The target was the cyclin-dependent kinases regulatory subunit from Blastocystis. Its site comprised several β-strands and neighbouring loops, engaged by an antibody Fv.

Target sequence: MEDIVERYGERFTDEDYEYRQVTIRKEYAKRIPRGKLLSEPEWRELGIHMSHGWEHYCEYRPQSNVLLFRRPIGTDGRTGHVDPELAAQMKKKFRMEYGLE

Starting Fv: VH: QVQLVQSGAEVKKPGASVKVSCKASGYTLELYPTSWVRQAPGQGIEWMGWIFPMLDDTNYAQKVQGRVTMTTDRSTSTAYMDLRSLRSDDTAVYYCARGMQGFFLPGGDYGNMGVWGQGTTVTVSS VL: DVVMTQSPLSLPVTLGQPASISCRSSQSLDNDYYGNNLNWFQQRPGQSPRRLIYKISTRASGVPDRFSGSGSGTDFTLKISRVEAEDVGFYYCMQGLDFKFTFGGGTKVEIK

All structures were predictions, and effects on binding were computed from their interfaces rather than measured. Numbering is sequential along each chain, and residues without a heavy-chain or light-chain label belong to the target. Each design was made from and compared with the best so far, called the template.

## Design 1: CDR-H2 and H3

Heavy-chain F52H/F104Y replaced rings that rested on Y60 and C58, respectively. The modelled interaction got stronger, and both replacements were kept. The histidine still met Y60, the tyrosine grazed Y57 and C58, and light-chain Y34 gained a hydrogen bond to E59. More polar rings may have suited this surface, though neither could yet be credited alone.

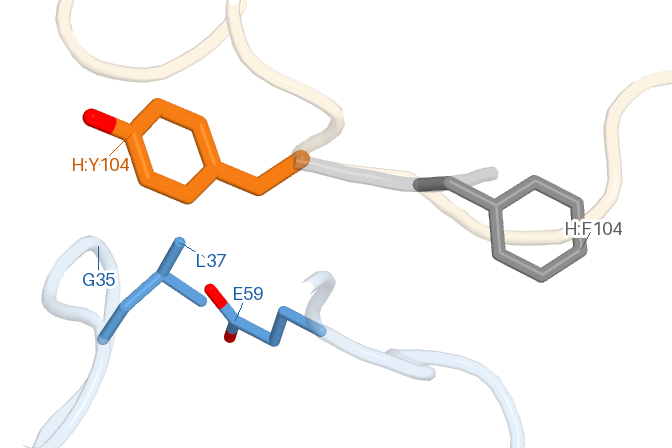
Heavy-chain F104Y is overlaid near G35, L37 and E59, with the old side chain gray, the new one orange and target residues blue. Dashes in these pictures mark polar contacts in a single prediction; the text goes by what most predictions agree on, which may be fewer bonds.

## Design 2: CDR-H2 and H3

Heavy-chain L55Y/G102R changed a leucine lying against Q21, Y60 and L68 and a glycine skimming C58, E59 and L68. The design underperformed badly in silico. It could not be placed reliably, perhaps because one or both larger side chains lacked room.

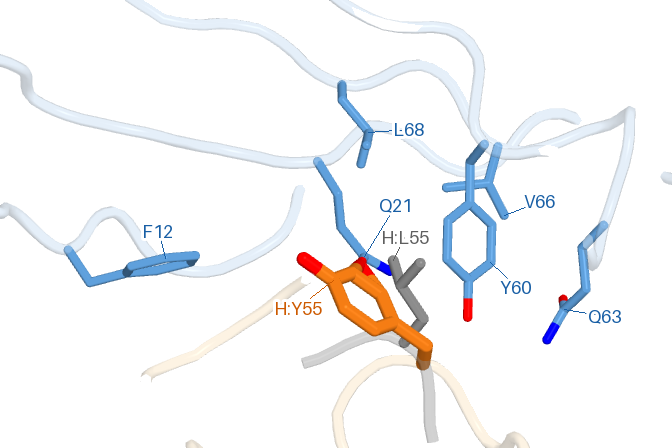
Heavy-chain L55Y is shown with Q21, Y60 and L68.

## Design 3: CDR-H3

Heavy-chain G102E/L105T altered the same glycine and a leucine with no lasting contact. The modelled interaction became much weaker. Both new residues reached Y57 and C58, the threonine only lightly, but heavy-chain F103 lost its backbone hydrogen bond with E59, suggesting a distorted loop.

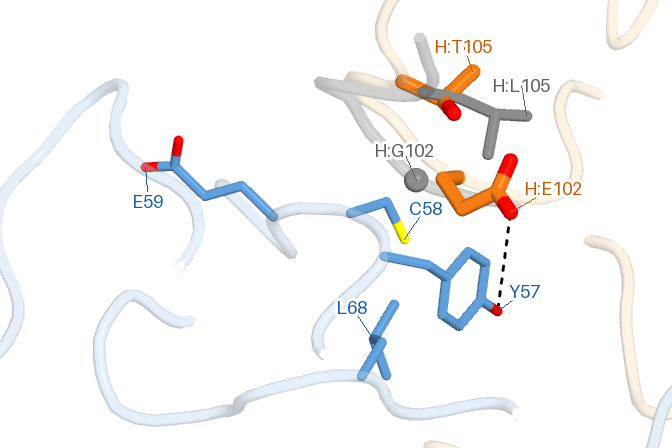
Heavy-chain G102E/L105T is shown with Y57, C58 and E59.

## Design 4: CDR-H1 and H3

Heavy-chain Y27W/P106Y replaced a tyrosine brushing Y98 and a proline without a steady partner. This pair underperformed in silico. The tryptophan remained peripheral, while the new tyrosine met L37 and hydrogen-bonded to the G35 backbone. Losing proline's rigidity may have cost more than these contacts returned.

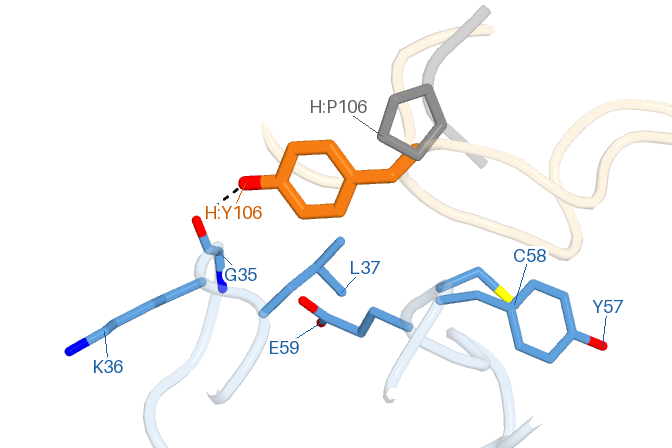
Heavy-chain P106Y is overlaid near G35 and L37.

## Design 5: CDR-L1

Light-chain N31D put a charge on a residue in faint contact with R61. The modelled interaction strengthened, and the replacement joined the template. The aspartate formed a salt bridge with R61, a likely benefit that required almost no change in size.

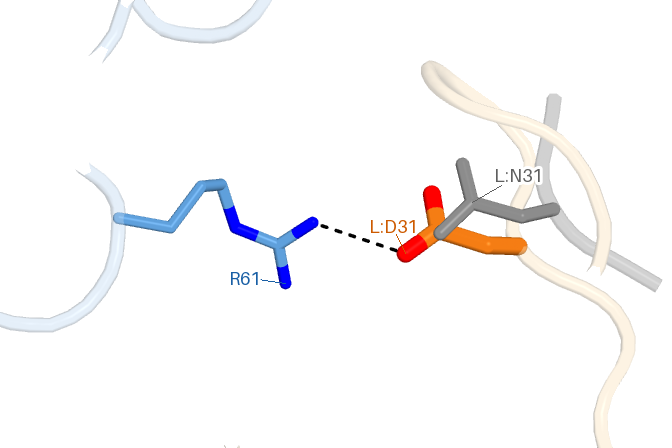
Light-chain N31D is shown with R61.

## Design 6: CDR-H1 and H3

Heavy-chain Y27F/L105P changed the tyrosine near Y98 and a leucine that now lay against Y57 and C58. A weaker modelled interaction followed. The phenylalanine only grazed F94 and Y98, and the proline kept C58 alone, so lost packing or a constrained backbone may have contributed.

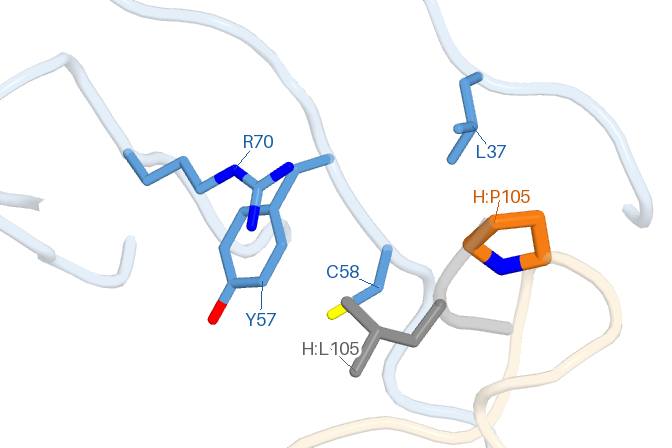
Heavy-chain L105P is shown with Y57 and C58.

## Design 7: CDR-H1 and L1

Heavy-chain E30R replaced a glutamate on F12, while light-chain Y34L replaced a tyrosine that touched G35 and R61 and hydrogen-bonded to E59. The design underperformed in silico. Arginine kept F12, but leucine retained only R61, and heavy-chain T28 lost its bond to T13. The missing hydrogen bonds plausibly outweighed gains elsewhere.

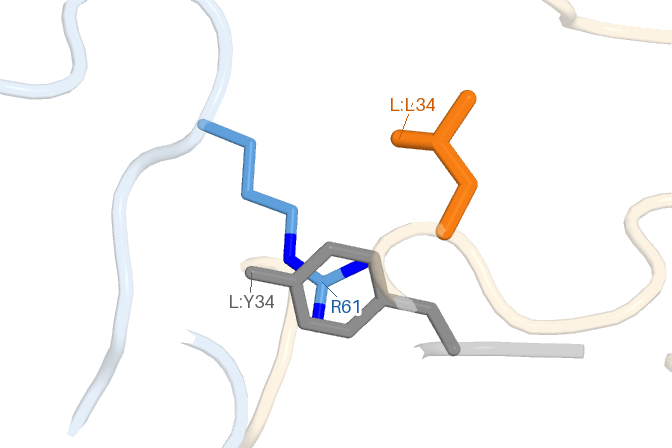
Light-chain Y34L is overlaid beside R61.

## Design 8: CDR-H2

Heavy-chain H52F restored the original ring against Y60. The modelled interaction got weaker, supporting histidine here. Phenylalanine still met Y60, but heavy-chain Y104 lost its backbone bond with E59 and heavy-chain P106 left L37, so histidine's advantage may have been indirect.

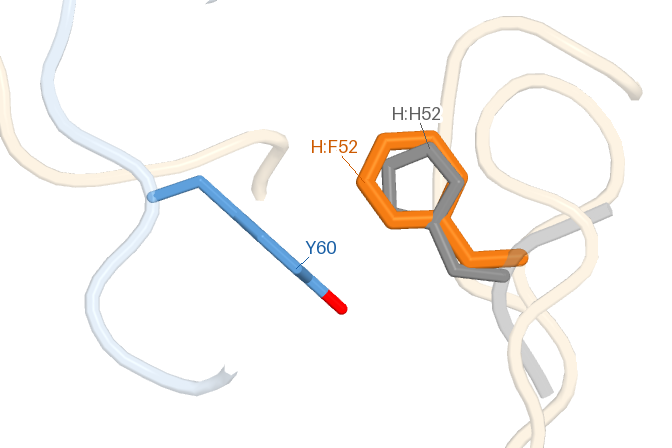
Heavy-chain H52F is shown with Y60.

## Design 9: CDR-H1 and H3

Heavy-chain L31V/G102I shortened a leucine on F12 and Y19 and enlarged the glycine beside C58, E59, Y60 and L68. In silico, it underperformed by a wide margin. Valine kept only Y19, although isoleucine reached Y60 and P62 and made a backbone bond with R61. Lost F12 packing or lost glycine flexibility could have been responsible.

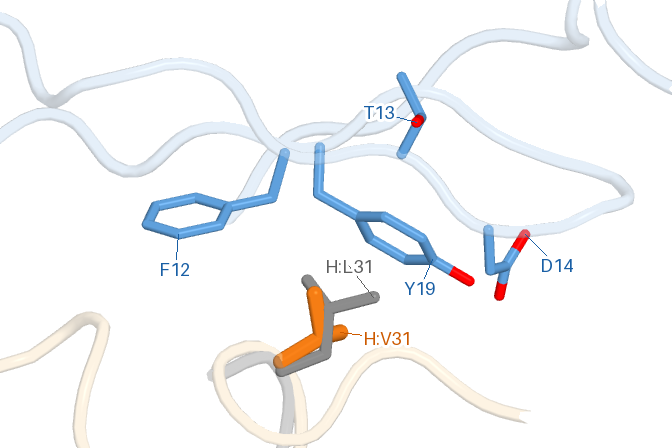
Heavy-chain L31V is shown with F12 and Y19.

## Design 10: CDR-H1 and H2

Heavy-chain T28Y/D57F replaced a threonine hydrogen-bonded to the T13 backbone and an aspartate hydrogen-bonded to Y60 and Q63. The modelled interaction was far weaker. No dependable arrangement emerged, possibly because bulky rings could not reproduce those short polar links.

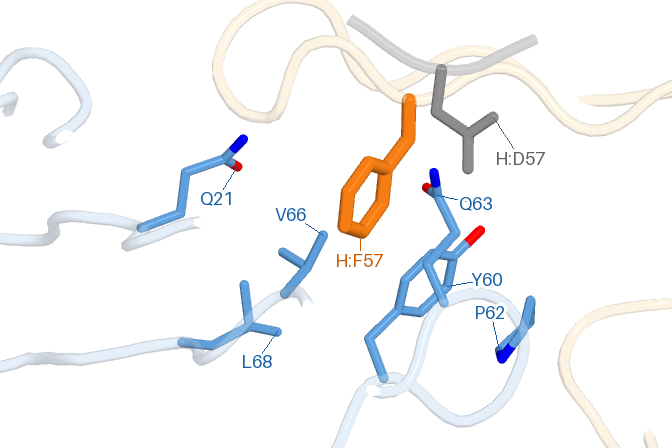
Heavy-chain D57F is shown with Y60, P62 and Q63.

## Design 11: CDR-H2

Heavy-chain D57V changed only that partner of Y60 and Q63. It underperformed severely in silico. Valine, whose side chain cannot hydrogen-bond, scarcely reached either residue, and neighbouring contacts loosened. This pointed to the aspartate as a polar anchor.

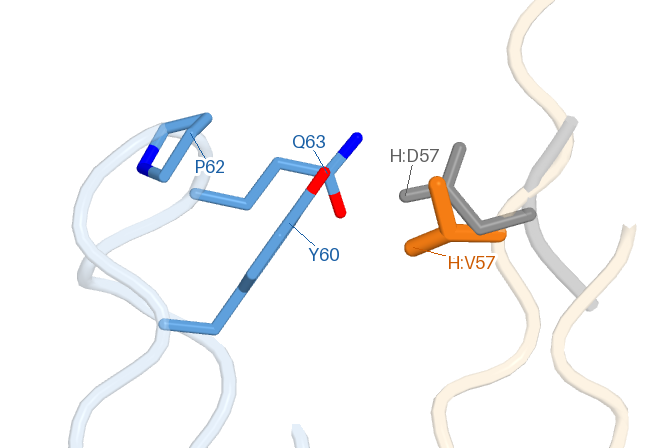
Heavy-chain D57V is shown with Y60 and Q63.

## Design 12: CDR-H3

Heavy-chain Y104F removed the hydroxyl from a residue that lay against L37 and E59 and shared a backbone bond with E59. The modelled interaction weakened. Phenylalanine merely brushed Y57, C58 and E59, suggesting that the hydroxyl helped seat the loop, even though the lost bond involved the backbone.

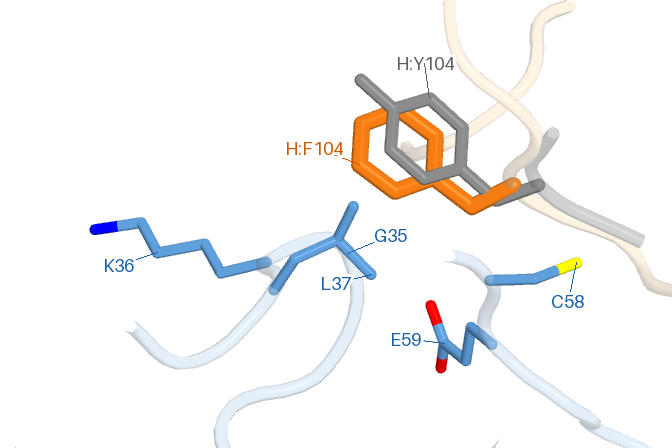
Heavy-chain Y104F is shown with L37, C58 and E59.

## Design 13: CDR-H1 and H2

Heavy-chain Y27N/L55W replaced the tyrosine bordering Y98 and the leucine on Q21, Y60 and L68. The pair greatly underperformed in silico. Its placement was uncertain, as in design 2, consistent with a large ring crowding the leucine's site.

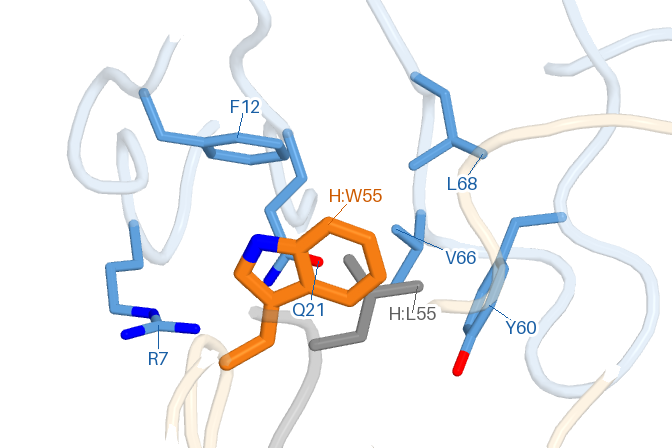
Heavy-chain L55W is shown with Q21, Y60 and L68.

## Design 14: CDR-H1 and L3

Heavy-chain Y27N, near Y98, was paired with light-chain F99L, where the ring rested on R61 and P62. The modelled interaction got much weaker. Asparagine met Y98, leucine kept only P62, and the Fv shifted, trading contacts at F12 and T13 for Y98. Either lost ring might have helped orient the binder.

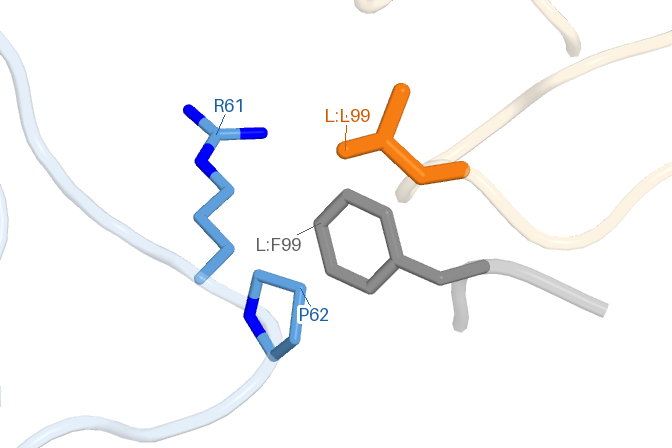
Light-chain F99L is shown with R61 and P62.

## Design 15: CDR-H2 and L1

Heavy-chain L55V shortened the leucine on Q21, Y60 and L68, while light-chain Y34K replaced the tyrosine contacting G35, E59 and R61. This design outperformed the template in silico and took its place. Valine sat against Y60 and V66, its backbone hydrogen-bonded to R7, and heavy-chain M54 gained R20 and L68. Lysine found no steady partner. The smaller valine may have let CDR-H2 settle better, but the two effects were not separated.

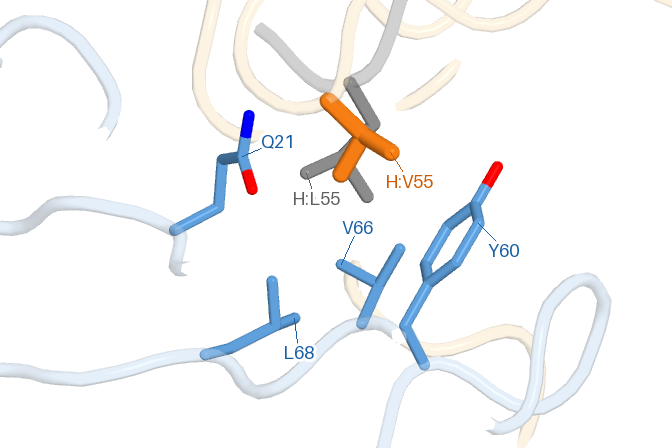
Heavy-chain L55V is shown with Q21, Y60, V66 and L68.

## Design 16: CDR-H2 and L1

Heavy-chain V55Q changed the valine on Y60 and V66, and light-chain Y33N changed a tyrosine that touched R34 and R61 and hydrogen-bonded to E59. The result underperformed sharply in silico. No reliable complex was predicted, perhaps because polar amides substituted poorly for these packing surfaces.

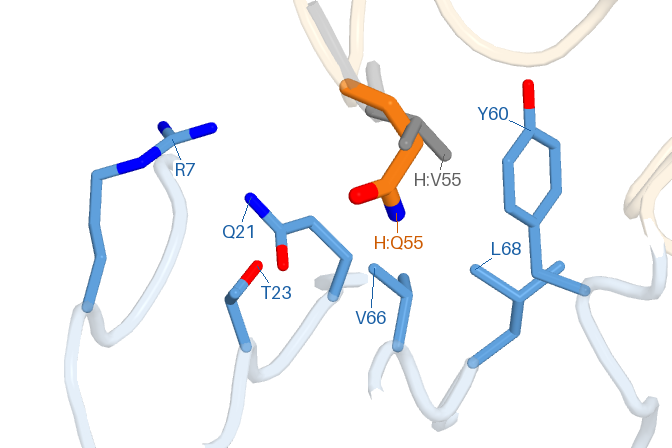
Heavy-chain V55Q is overlaid on the template's pose near R7, Y60 and V66.

## Design 17: CDR-H1 and L1

Heavy-chain T28W replaced the threonine bonded to T13, and light-chain Y33K the tyrosine contacting R34, E59 and R61. The modelled interaction weakened greatly. Tryptophan reached D14, F94 and Y98, while lysine retained only R61. Lost hydrogen bonds and a positive charge beside arginine were plausible costs.

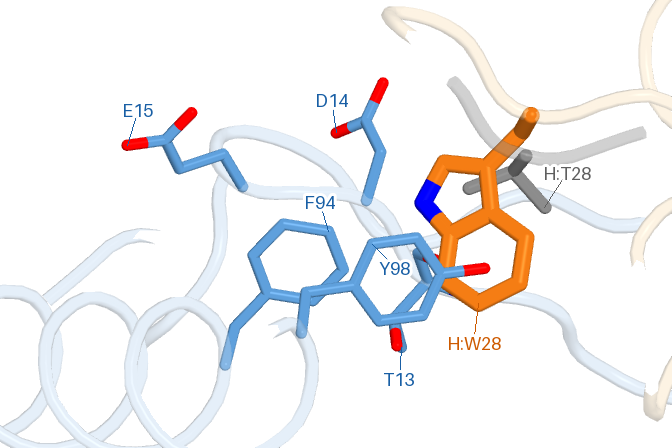
Heavy-chain T28W is shown with T13, D14, F94 and Y98.

## Design 18: CDR-H1 and H2

Heavy-chain T28F/V55M enlarged the threonine at T13 and the valine on Y60 and V66. It underperformed heavily in silico. Phenylalanine met F12 and D14, and methionine added Q21 and L68, but the bonds to T13 and R7 vanished, as did the salt bridge from heavy-chain R74 to E10. Extra packing apparently could not compensate.

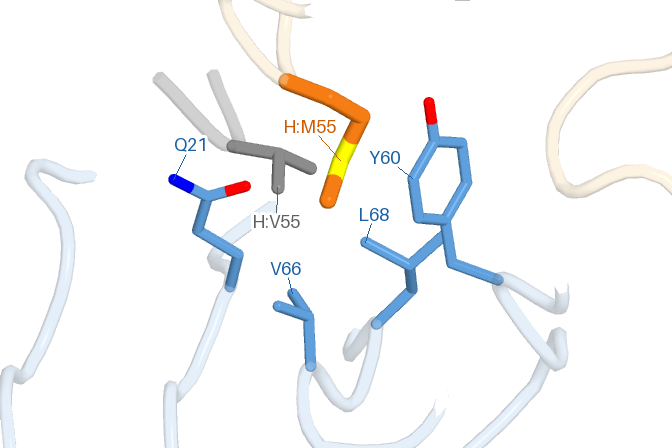
Heavy-chain V55M is shown with Q21, Y60, V66 and L68.

## What the target wanted

Design 15 was the best overall and far outperformed the starting Fv in silico, with a confidently predicted interface. It carried heavy-chain F52H/L55V/F104Y and light-chain N31D/Y34K.

Final Fv: VH: QVQLVQSGAEVKKPGASVKVSCKASGYTLELYPTSWVRQAPGQGIEWMGWIHPMVDDTNYAQKVQGRVTMTTDRSTSTAYMDLRSLRSDDTAVYYCARGMQGFYLPGGDYGNMGVWGQGTTVTVSS VL: DVVMTQSPLSLPVTLGQPASISCRSSQSLDDDYKGNNLNWFQQRPGQSPRRLIYKISTRASGVPDRFSGSGSGTDFTLKISRVEAEDVGFYYCMQGLDFKFTFGGGTKVEIK

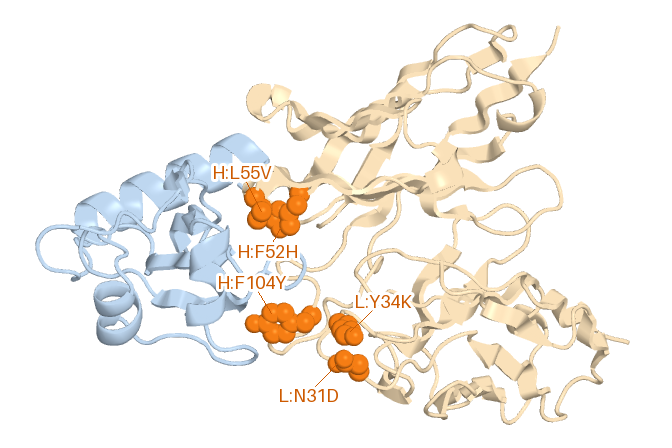
The final complex is shown with the target pale blue, the binder pale orange and the replaced side chains as orange spheres.

The predictions favored a binder centred on the stretch from E59 to Q63. Single replacements supported heavy-chain H52 against Y60, hydrogen bonds from heavy-chain D57 to Y60 and Q63, heavy-chain Y104 beside E59, and acidic light-chain D31 near R61, although its salt bridge was not evident in the final complex. The rings of heavy-chain F103, light-chain Y33 and light-chain F99 completed this patch. Nonpolar heavy-chain L31 and M54 covered the Y19 region, flanked by polar links from heavy-chain T28 and R74.

Paired replacements suggested, less firmly, a compact nonpolar residue at heavy-chain 55, glycine at heavy-chain 102 and a small hydrogen-bonding residue at heavy-chain 28. The predictions disfavored designs with added bulk at those positions or a nonpolar residue at heavy-chain 57, even when new contacts appeared.